Reading side-chain replacements in a minibinder against Cardinium GTP pyrophosphokinase

The starting design is a 75-residue minibinder that lays its first and third helices against a mostly helical face of the target, GTP pyrophosphokinase from Cardinium (possibly just one domain of it). All the structures and effects described here are model predictions, and none has been checked by experiment.

Target sequence: MEVAKLLLEATQDPDTILAGLLHDIVEDTSVTLPQIELMYGNEVTSIVDKITHYNTNGYPWKWDNAAAQNILDACSDILVIQVKLADRLHNMRTLFARKPSDQQRIAQETLAFYIPWGTKHHVPQQWLTEMQQICEKILK

Starting design: MDLDAFLRRVKAALALAQADKAYLEAIIEAIANGDPNARYQFKGPYPPSEYLAKTKDLIRKVTAFRDLLRRKIAQ

A model of the two together, with the target as the first chain:
């Protein structure tokens, strides 16, 4: 998983990387949190559960931008913030496959919210720099 | 980080996704064979076929990540 690769670069905490991977499994498959708890124990499962609570099943266009940003901005858990920013960078890397209106919207959101948010919470500078460069290409 | 221990945990995640794939295939086959109970046993917000497509894509991605870890360990 591309998000797990980014987390491997950013952290040496295997529970964070594993939680990011298992969150994708819960999101994309019919595997449940109780099944994960049986296999990995409560500590890993609690991280997965927390990440899932900050993941909306809808696209940002189902949410008022202010409401979505308030939900994320209220988060102070660096593990969740790292996962969310790694996911945003992965989406930015594959953005060229989206229609132009989505490219513009996602680049504007990334520049206006995600880069300042990541800066505030000390996520890896190389992530923020790459996001910035992609935004500049799209918004020229 | 202990990459060998982490690889074992990633292999377990892959096994979980593969088991879910087999479960979804069994449900879809039962529905195709006219089993009325199979349709009501599955409770997710999406049809089993949509979950199966997502699960196959996830297995491909987790497999690639497992192989990346194996290469890092071999270095």
């Amino acid at each position: 998983m591309e998000v797990a690769k980014l987390l491997l670069e950013a952290t040496q905490d295997p529970d964070t990387i594993l939680a990011g991977l298992l969150h994708d499994i819960v999101e994309d498959t019919s595997v449940t949190l109780p099944q994960i708890e049986l296999m990995y124990g409560n500590e890993v499962t609690s991280i997965v559960d927390k990440i899932t609570h900050y993941n909306t099943n809808g696209y940002p266009w189902k949410w008022d931008n202010a409401a979505a940003q308030n939900i994320l901005d209220a988060c102070s858990d660096i593990l969740v913030i790292q996962v969310k920013l790694a996911d945003r960078l992965h989406n930015m890397r594959t953005l060229f496959a989206r229609k132009p209106s989505d490219q513009q919207r996602i680049a504007q959101e990334t520049l206006a919210f995600y880069i300042p948010w990541g800066t505030k919470h000390h996520v890896p500078q190389q992530w923020l720099t790459e996001m910035q460069q992609i935004c500049e290409k799209i918004l020229k | 980080m202990d990459l060998d221990a982490f690889l074992r945990r990633v292999k377990a995640a892959l096994a979980l996704a593969q088991a879910d794939k087999a479960y979804l295939e069994a449900i879809i086959e039962a529905i195709a064979n006219g089993d009325p109970n199979a349709r009501y046993q599955f409770k997710g917000p999406y049809p089993p076929s949509e979950y199966l497509a997502k699960t196959k894509d996830l297995i491909r991605k987790v497999t690639a990540f497992r192989d990346l870890l194996r290469r890092k360990i071999a270095q």

Binder M1, followed by F6 and V10 on helix 1, covers a hydrophobic strip made of target P14, I17, L18 and L21. Further along, binder R9 forms a salt bridge with target D15, binder L16 rests on target V31 and M39, and binder D20 hydrogen-bonds to target S30. Helix 3 runs from the target's D28 and T29, met by binder K54 and Y51, to the target's N-terminal helix, met by binder F65, L68 and K72. Each variant is compared with the working design, meaning the best so far, which at first is this one.

1. In the Y51->L plus F65->I variant, predicted binding is far weaker than in the working design. Binder Y51 sits on target T29 and binder F65 on target A4 and K5, and with both replaced there is no reliable bound pose. Smaller aliphatic side chains may fail to cover what the rings cover, though the two effects can't be separated.

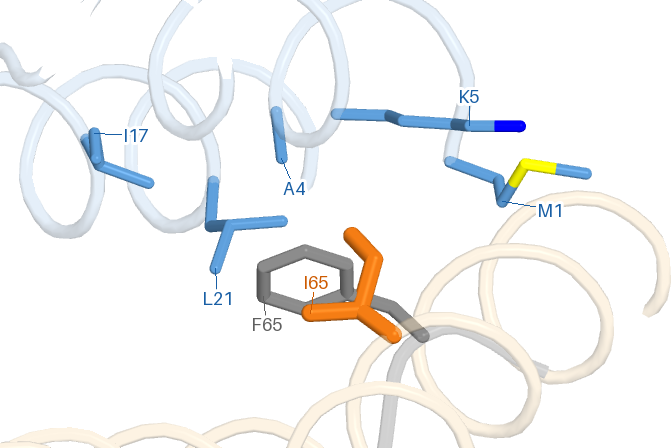
Binder F65->I, with the old side chain in gray, the new one in orange, and target M1, A4, K5, I17 and L21 in blue. The close-ups each come from a single predicted structure, whose polar contacts are dashed; the text goes by what most predictions agree on, which may be fewer bonds.

2. Think of A13->R as a large downgrade to predicted binding. The backbone of binder A13 hydrogen-bonds to target Y40, so helix 1 comes very close to the target here. With arginine the binder has no convincing placement, probably because a long, charged side chain can't fit where a methyl group does.

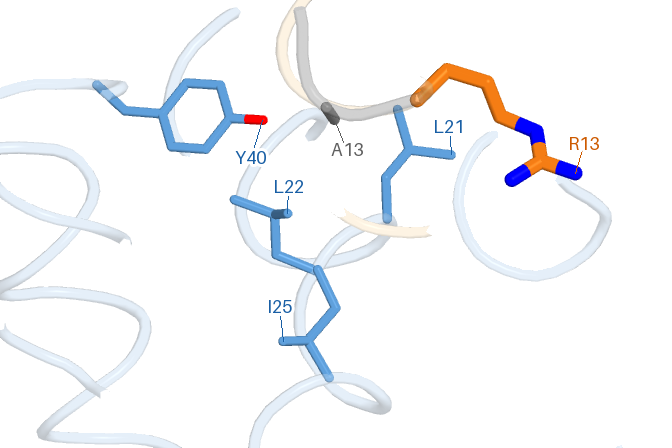
Binder A13->R with target L21, L22, I25 and Y40.

3. K72->I is worth a look, because it hardly moves predicted binding. Binder K72 leans on target L8, whereas isoleucine makes no lasting contact. Elsewhere, binder M1 picks up target Q12 and binder Y51 picks up target D28. The lysine contact may be minor, or those gains may offset its loss. The working design keeps K72.

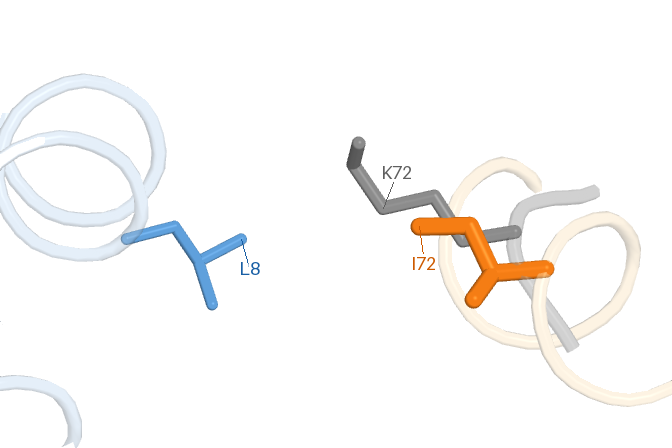
Binder K72->I beside target L8.

4. It seems that K54->R and F65->Q, placed together in the working design, are highly unfavorable to predicted binding. Binder K54 originally lies against target D28, and binder F65 against target A4 and K5, but the variant can't be placed with confidence. Arginine keeps the positive charge, so trading a hydrophobic ring for a polar amide is the likelier cause, although that is an inference.

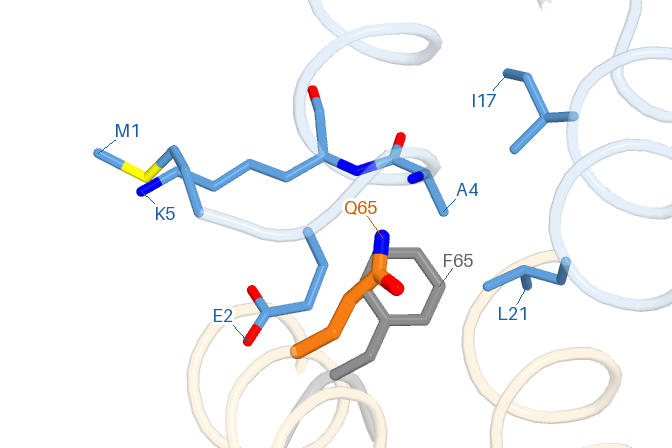
Binder F65->Q with target M1, E2, A4, K5, I17 and L21.

5. R9->A with L16->I, within the binding face of helix 1, strongly disfavors modelled binding. Alanine can't reproduce the arginine's salt bridge to target D15 or its reach to target L18. Isoleucine branches closer to the backbone than leucine and may fit target V31 and M39 less well. No dependable pose emerges, and either replacement could be responsible.

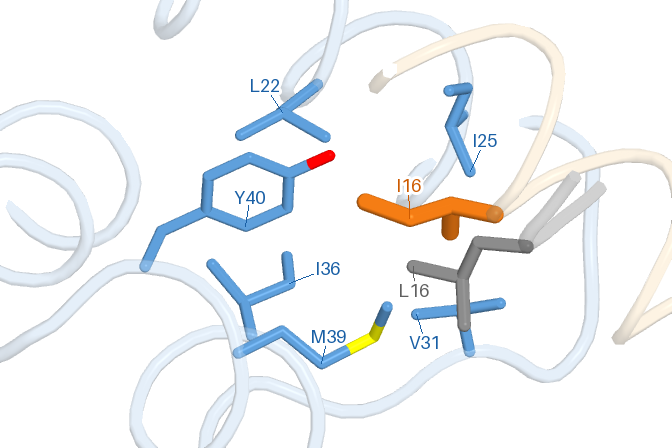
Binder L16->I with target L22, I25, V31, I36, M39 and Y40.

6. Next is Y46->K. Verdict: a predicted gain. Binder position 46 lies in a loop, and neither tyrosine nor lysine holds a steady contact with the target at this stage, so the contacts don't explain the result. A longer-range attraction to the target's acidic residues is one possibility. K46 joins the working design.

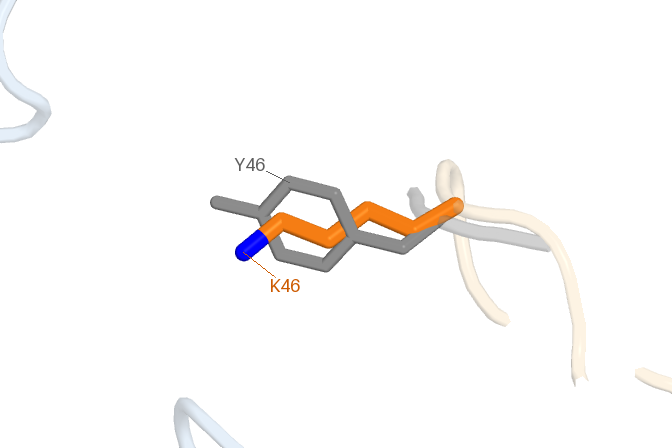
Binder Y46->K, with no target residue near enough to be drawn.

7. In the V10->Y plus K43->S variant, the modelled bond with the target is far weaker than in the working design. Binder K43 is a loop residue with no regular target partner, while binder V10 meets target L21 in the starting pose. A bulky phenol could crowd that hydrophobic spot, but the variant yields no trustworthy pose in which to check this.

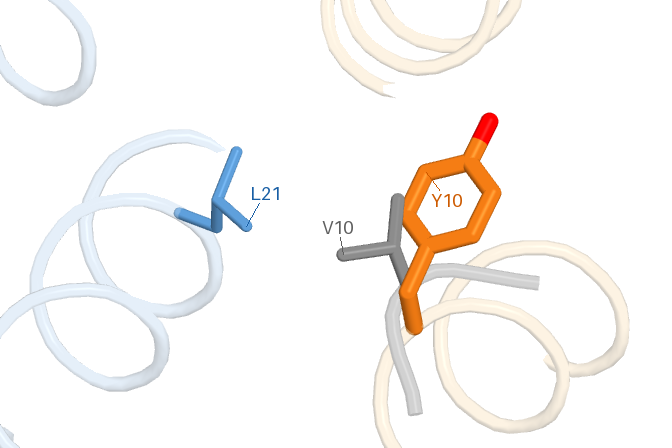
Binder V10->Y beside target L21.

8. Think of Y23->Q with F65->N as a major downgrade to expected binding. In the working design, binder Y23 touches target S30, and binder F65 nestles among target M1, A4, L8 and L21. The variant has no clear docked position. A small amide plausibly suits that nonpolar pocket poorly, but as in variants 1 and 4, F65 changes alongside another contact residue.

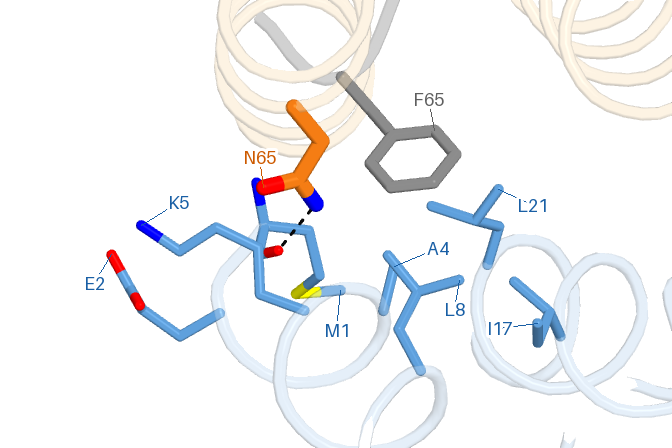
Binder F65->N with target M1, E2, A4, K5, L8, I17 and L21.

9. M1->R with F6->Y is worth a look, because it severely impairs predicted binding. Both original binder residues lie on target P14 and I17, and after the replacements the pose is uncertain. Bringing a charge and a hydroxyl to this nonpolar patch could be costly, since polar groups generally need partners when they leave water.

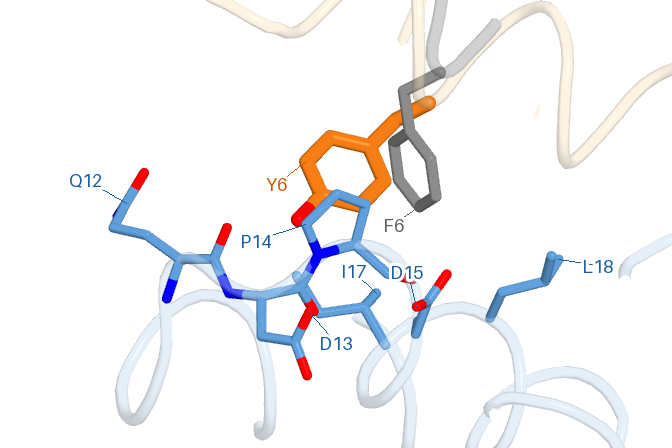
Binder F6->Y, with the variant overlaid on the earlier design's pose, near target Q12, D13, P14, D15, I17 and L18.

10. It seems that D20->K and K54->G, taken together, are inconsequential for predicted binding. Binder position 20 gives up its hydrogen bonds to the side chain and backbone of target S30, but the lysine stays on target V31 and hydrogen-bonds to target Q35. Binder G54 only grazes target D28 and T29. Meanwhile, binder K46 reaches the backbone of target E27 and binder L58 meets target T29. Losses and gains may cancel, and neither replacement is kept here.

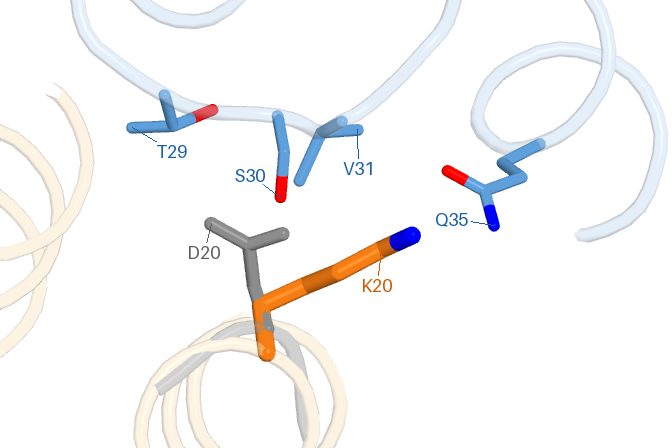
Binder D20->K with target T29, S30, V31 and Q35.

11. F42->L, in a binder loop at the interface, favors predicted binding. Phenylalanine rests on target S30 and leucine scarcely reaches it, yet binder K46 gains a hydrogen bond to the backbone of target E27 and a salt bridge with target D28. The smaller side chain may let the loop settle where its lysine can engage this acidic patch. The working design now carries L42 and K46.

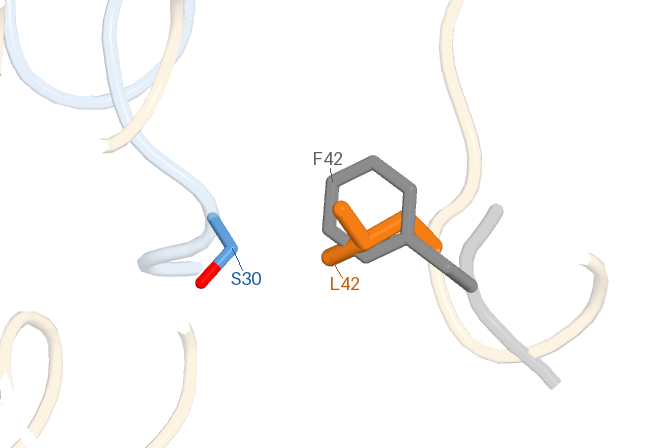
Binder F42->L beside target S30.

12. Next is L68->I. Verdict: a large predicted loss. Binder L68 lies along target K5, whereas isoleucine merely brushes target M1, and binder F65 loses its own contact with that methionine. The two side chains are isomers, which points to shape: branching next to the backbone may disturb the helix or the way it seats.

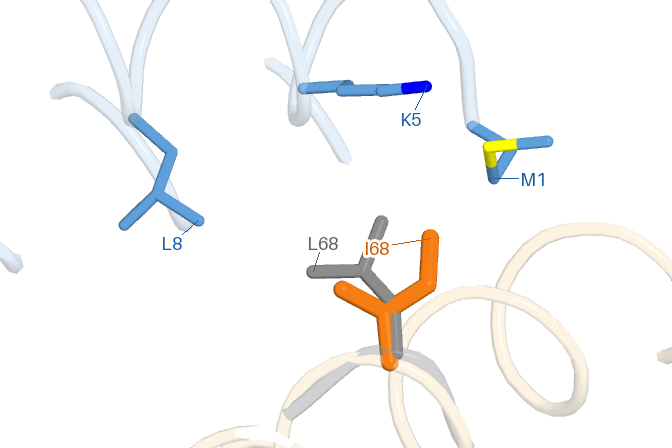
Binder L68->I with target M1, K5 and L8.

13. In the L16->W variant, computed binding is weaker than in the working design. Tryptophan keeps the leucine's contacts with target V31 and M39 and adds target Q35, I36 and Y40, while binder F6 gains target L18. However, binder R9 loses its backbone hydrogen bond to target Y40, and binder A12 comes off target M39 and Y40. The big ring may gain its contacts at the expense of its neighbors' fit.

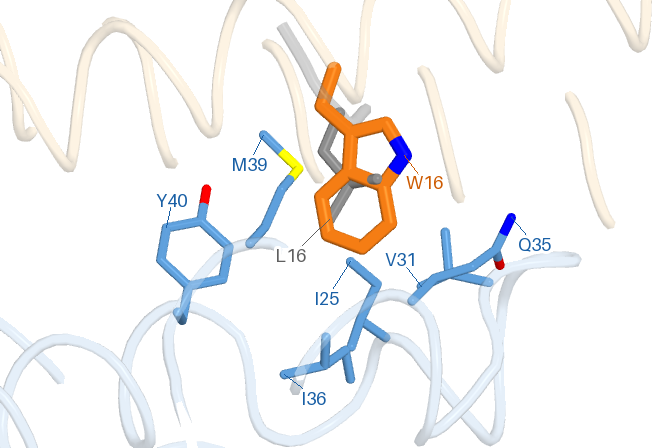
Binder L16->W with target I25, V31, Q35, I36, M39 and Y40.

14. Think of M1->L with L16->W as a downgrade to modelled binding. Binder L1 keeps target P14 and trades target I17 for packing and a backbone hydrogen bond at target Q12. This time binder W16 contacts only target M39. Binder A12 again leaves target M39 and Y40, although binder A13 now rests on that tyrosine and binder R9 switches to bonding its backbone. Since tryptophan ranks lower on its own, it could account for the loss, leaving the effect of L1 unclear.

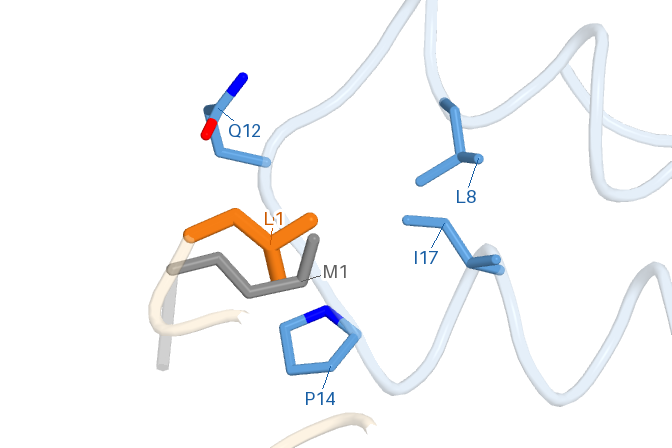
Binder M1->L with target L8, Q12, P14 and I17.

15. A12->P with K54->G is worth a look, because it improves predicted binding. Proline keeps the alanine's contact with target M39 but not target Y40, and glycine reduces the lysine's packing on target D28 to a light touch on target D28 and T29. Binder A13 shifts its packing from target L22 to Y40, binder F6 gains target L18, and binder M1 gains a backbone hydrogen bond to target Q12. Proline and glycine usually destabilize helices, but here they may allow a small reseating. Neither is tried alone, so the credit goes to the pair, and both enter the working design.

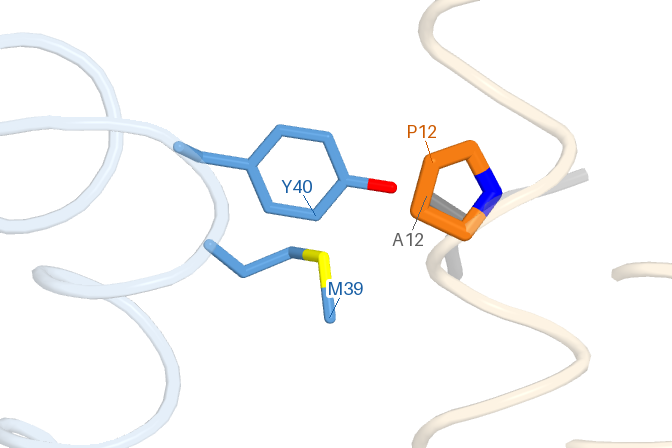
Binder A12->P with target M39 and Y40.

16. It seems that F6->L, when placed in the working design, makes little difference to expected binding. Leucine covers target P14, I17 and L18 just as phenylalanine does, and binder V10 regains target L21. Hydrophobic coverage appears to matter more here than an aromatic ring. F6 stays.

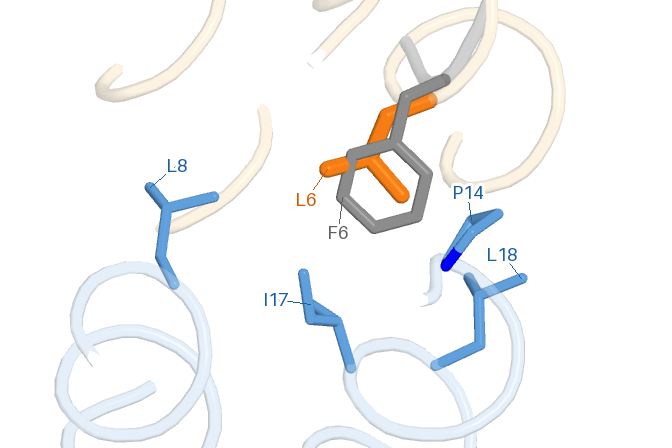
Binder F6->L with target L8, P14, I17 and L18.

17. M1->R with A64->G, both within the binding region, disfavors predicted binding. Arginine leaves target P14 and I17 to lie on target L8 and Q12, hydrogen-bonding to that glutamine and to the backbone of target L8 and T11. Binder G64 nearly loses the alanine's contact with target M1. The new polar bonds may not repay the lost hydrophobic packing, and glycine may also loosen helix 3. Neither replacement is kept.

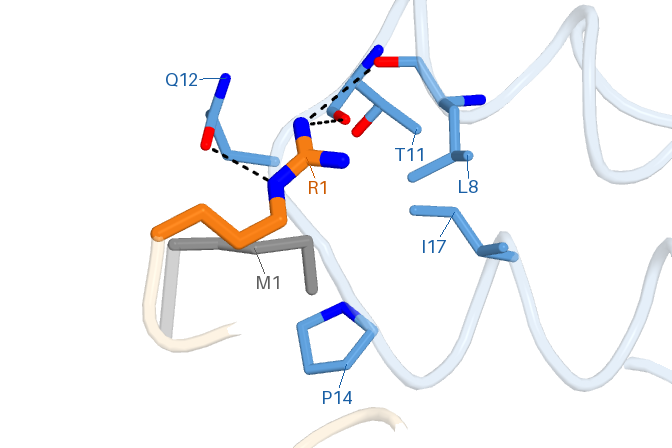
Binder M1->R with target L8, T11, Q12, P14 and I17.

The best design overall is variant 15, which carries A12->P, F42->L, Y46->K and K54->G. It ranks far above the start in predicted binding, and its interface is modelled with confidence.

Final design: MDLDAFLRRVKPALALAQADKAYLEAIIEAIANGDPNARYQLKGPKPPSEYLAGTKDLIRKVTAFRDLLRRKIAQ

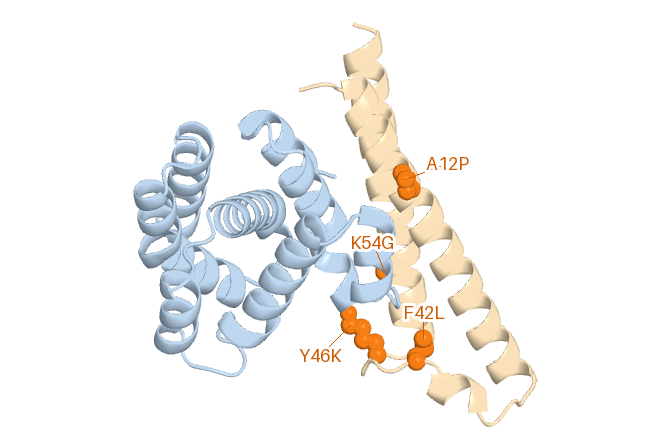
The whole final complex, with the target in pale blue, the binder in pale orange, and the side chains that differ from the start as orange spheres.

So what does this target want? Along helix 1, the predictions favor nonpolar side chains at binder positions 1 and 6, over target P14, I17 and L18, with phenylalanine and leucine about equal at 6. They favor alanine over arginine at binder position 13, close to target Y40, and leucine over tryptophan at 16. The best design also keeps binder R9 paired with target D15 and binder D20 bonded to target S30, though neither is tested alone and the D20 bonds look replaceable.

On helix 3, the predictions favor keeping binder F65 in the pocket formed by target M1, A4, L8, I17 and L21, on the evidence of paired replacements only, and they clearly prefer leucine to isoleucine at binder position 68. Near target E27 to S30, they favor a lysine at binder position 46 together with leucine at 42. Binder P12 and G54 are supported only as a pair.

The changes to avoid, going by these predictions, are extra bulk where helix 1 lies close to the target, polar or charged groups over the hydrophobic patches, and a swap to isoleucine at binder position 68. They favor a side chain that lets its neighbors stay seated over one that simply touches more of the target.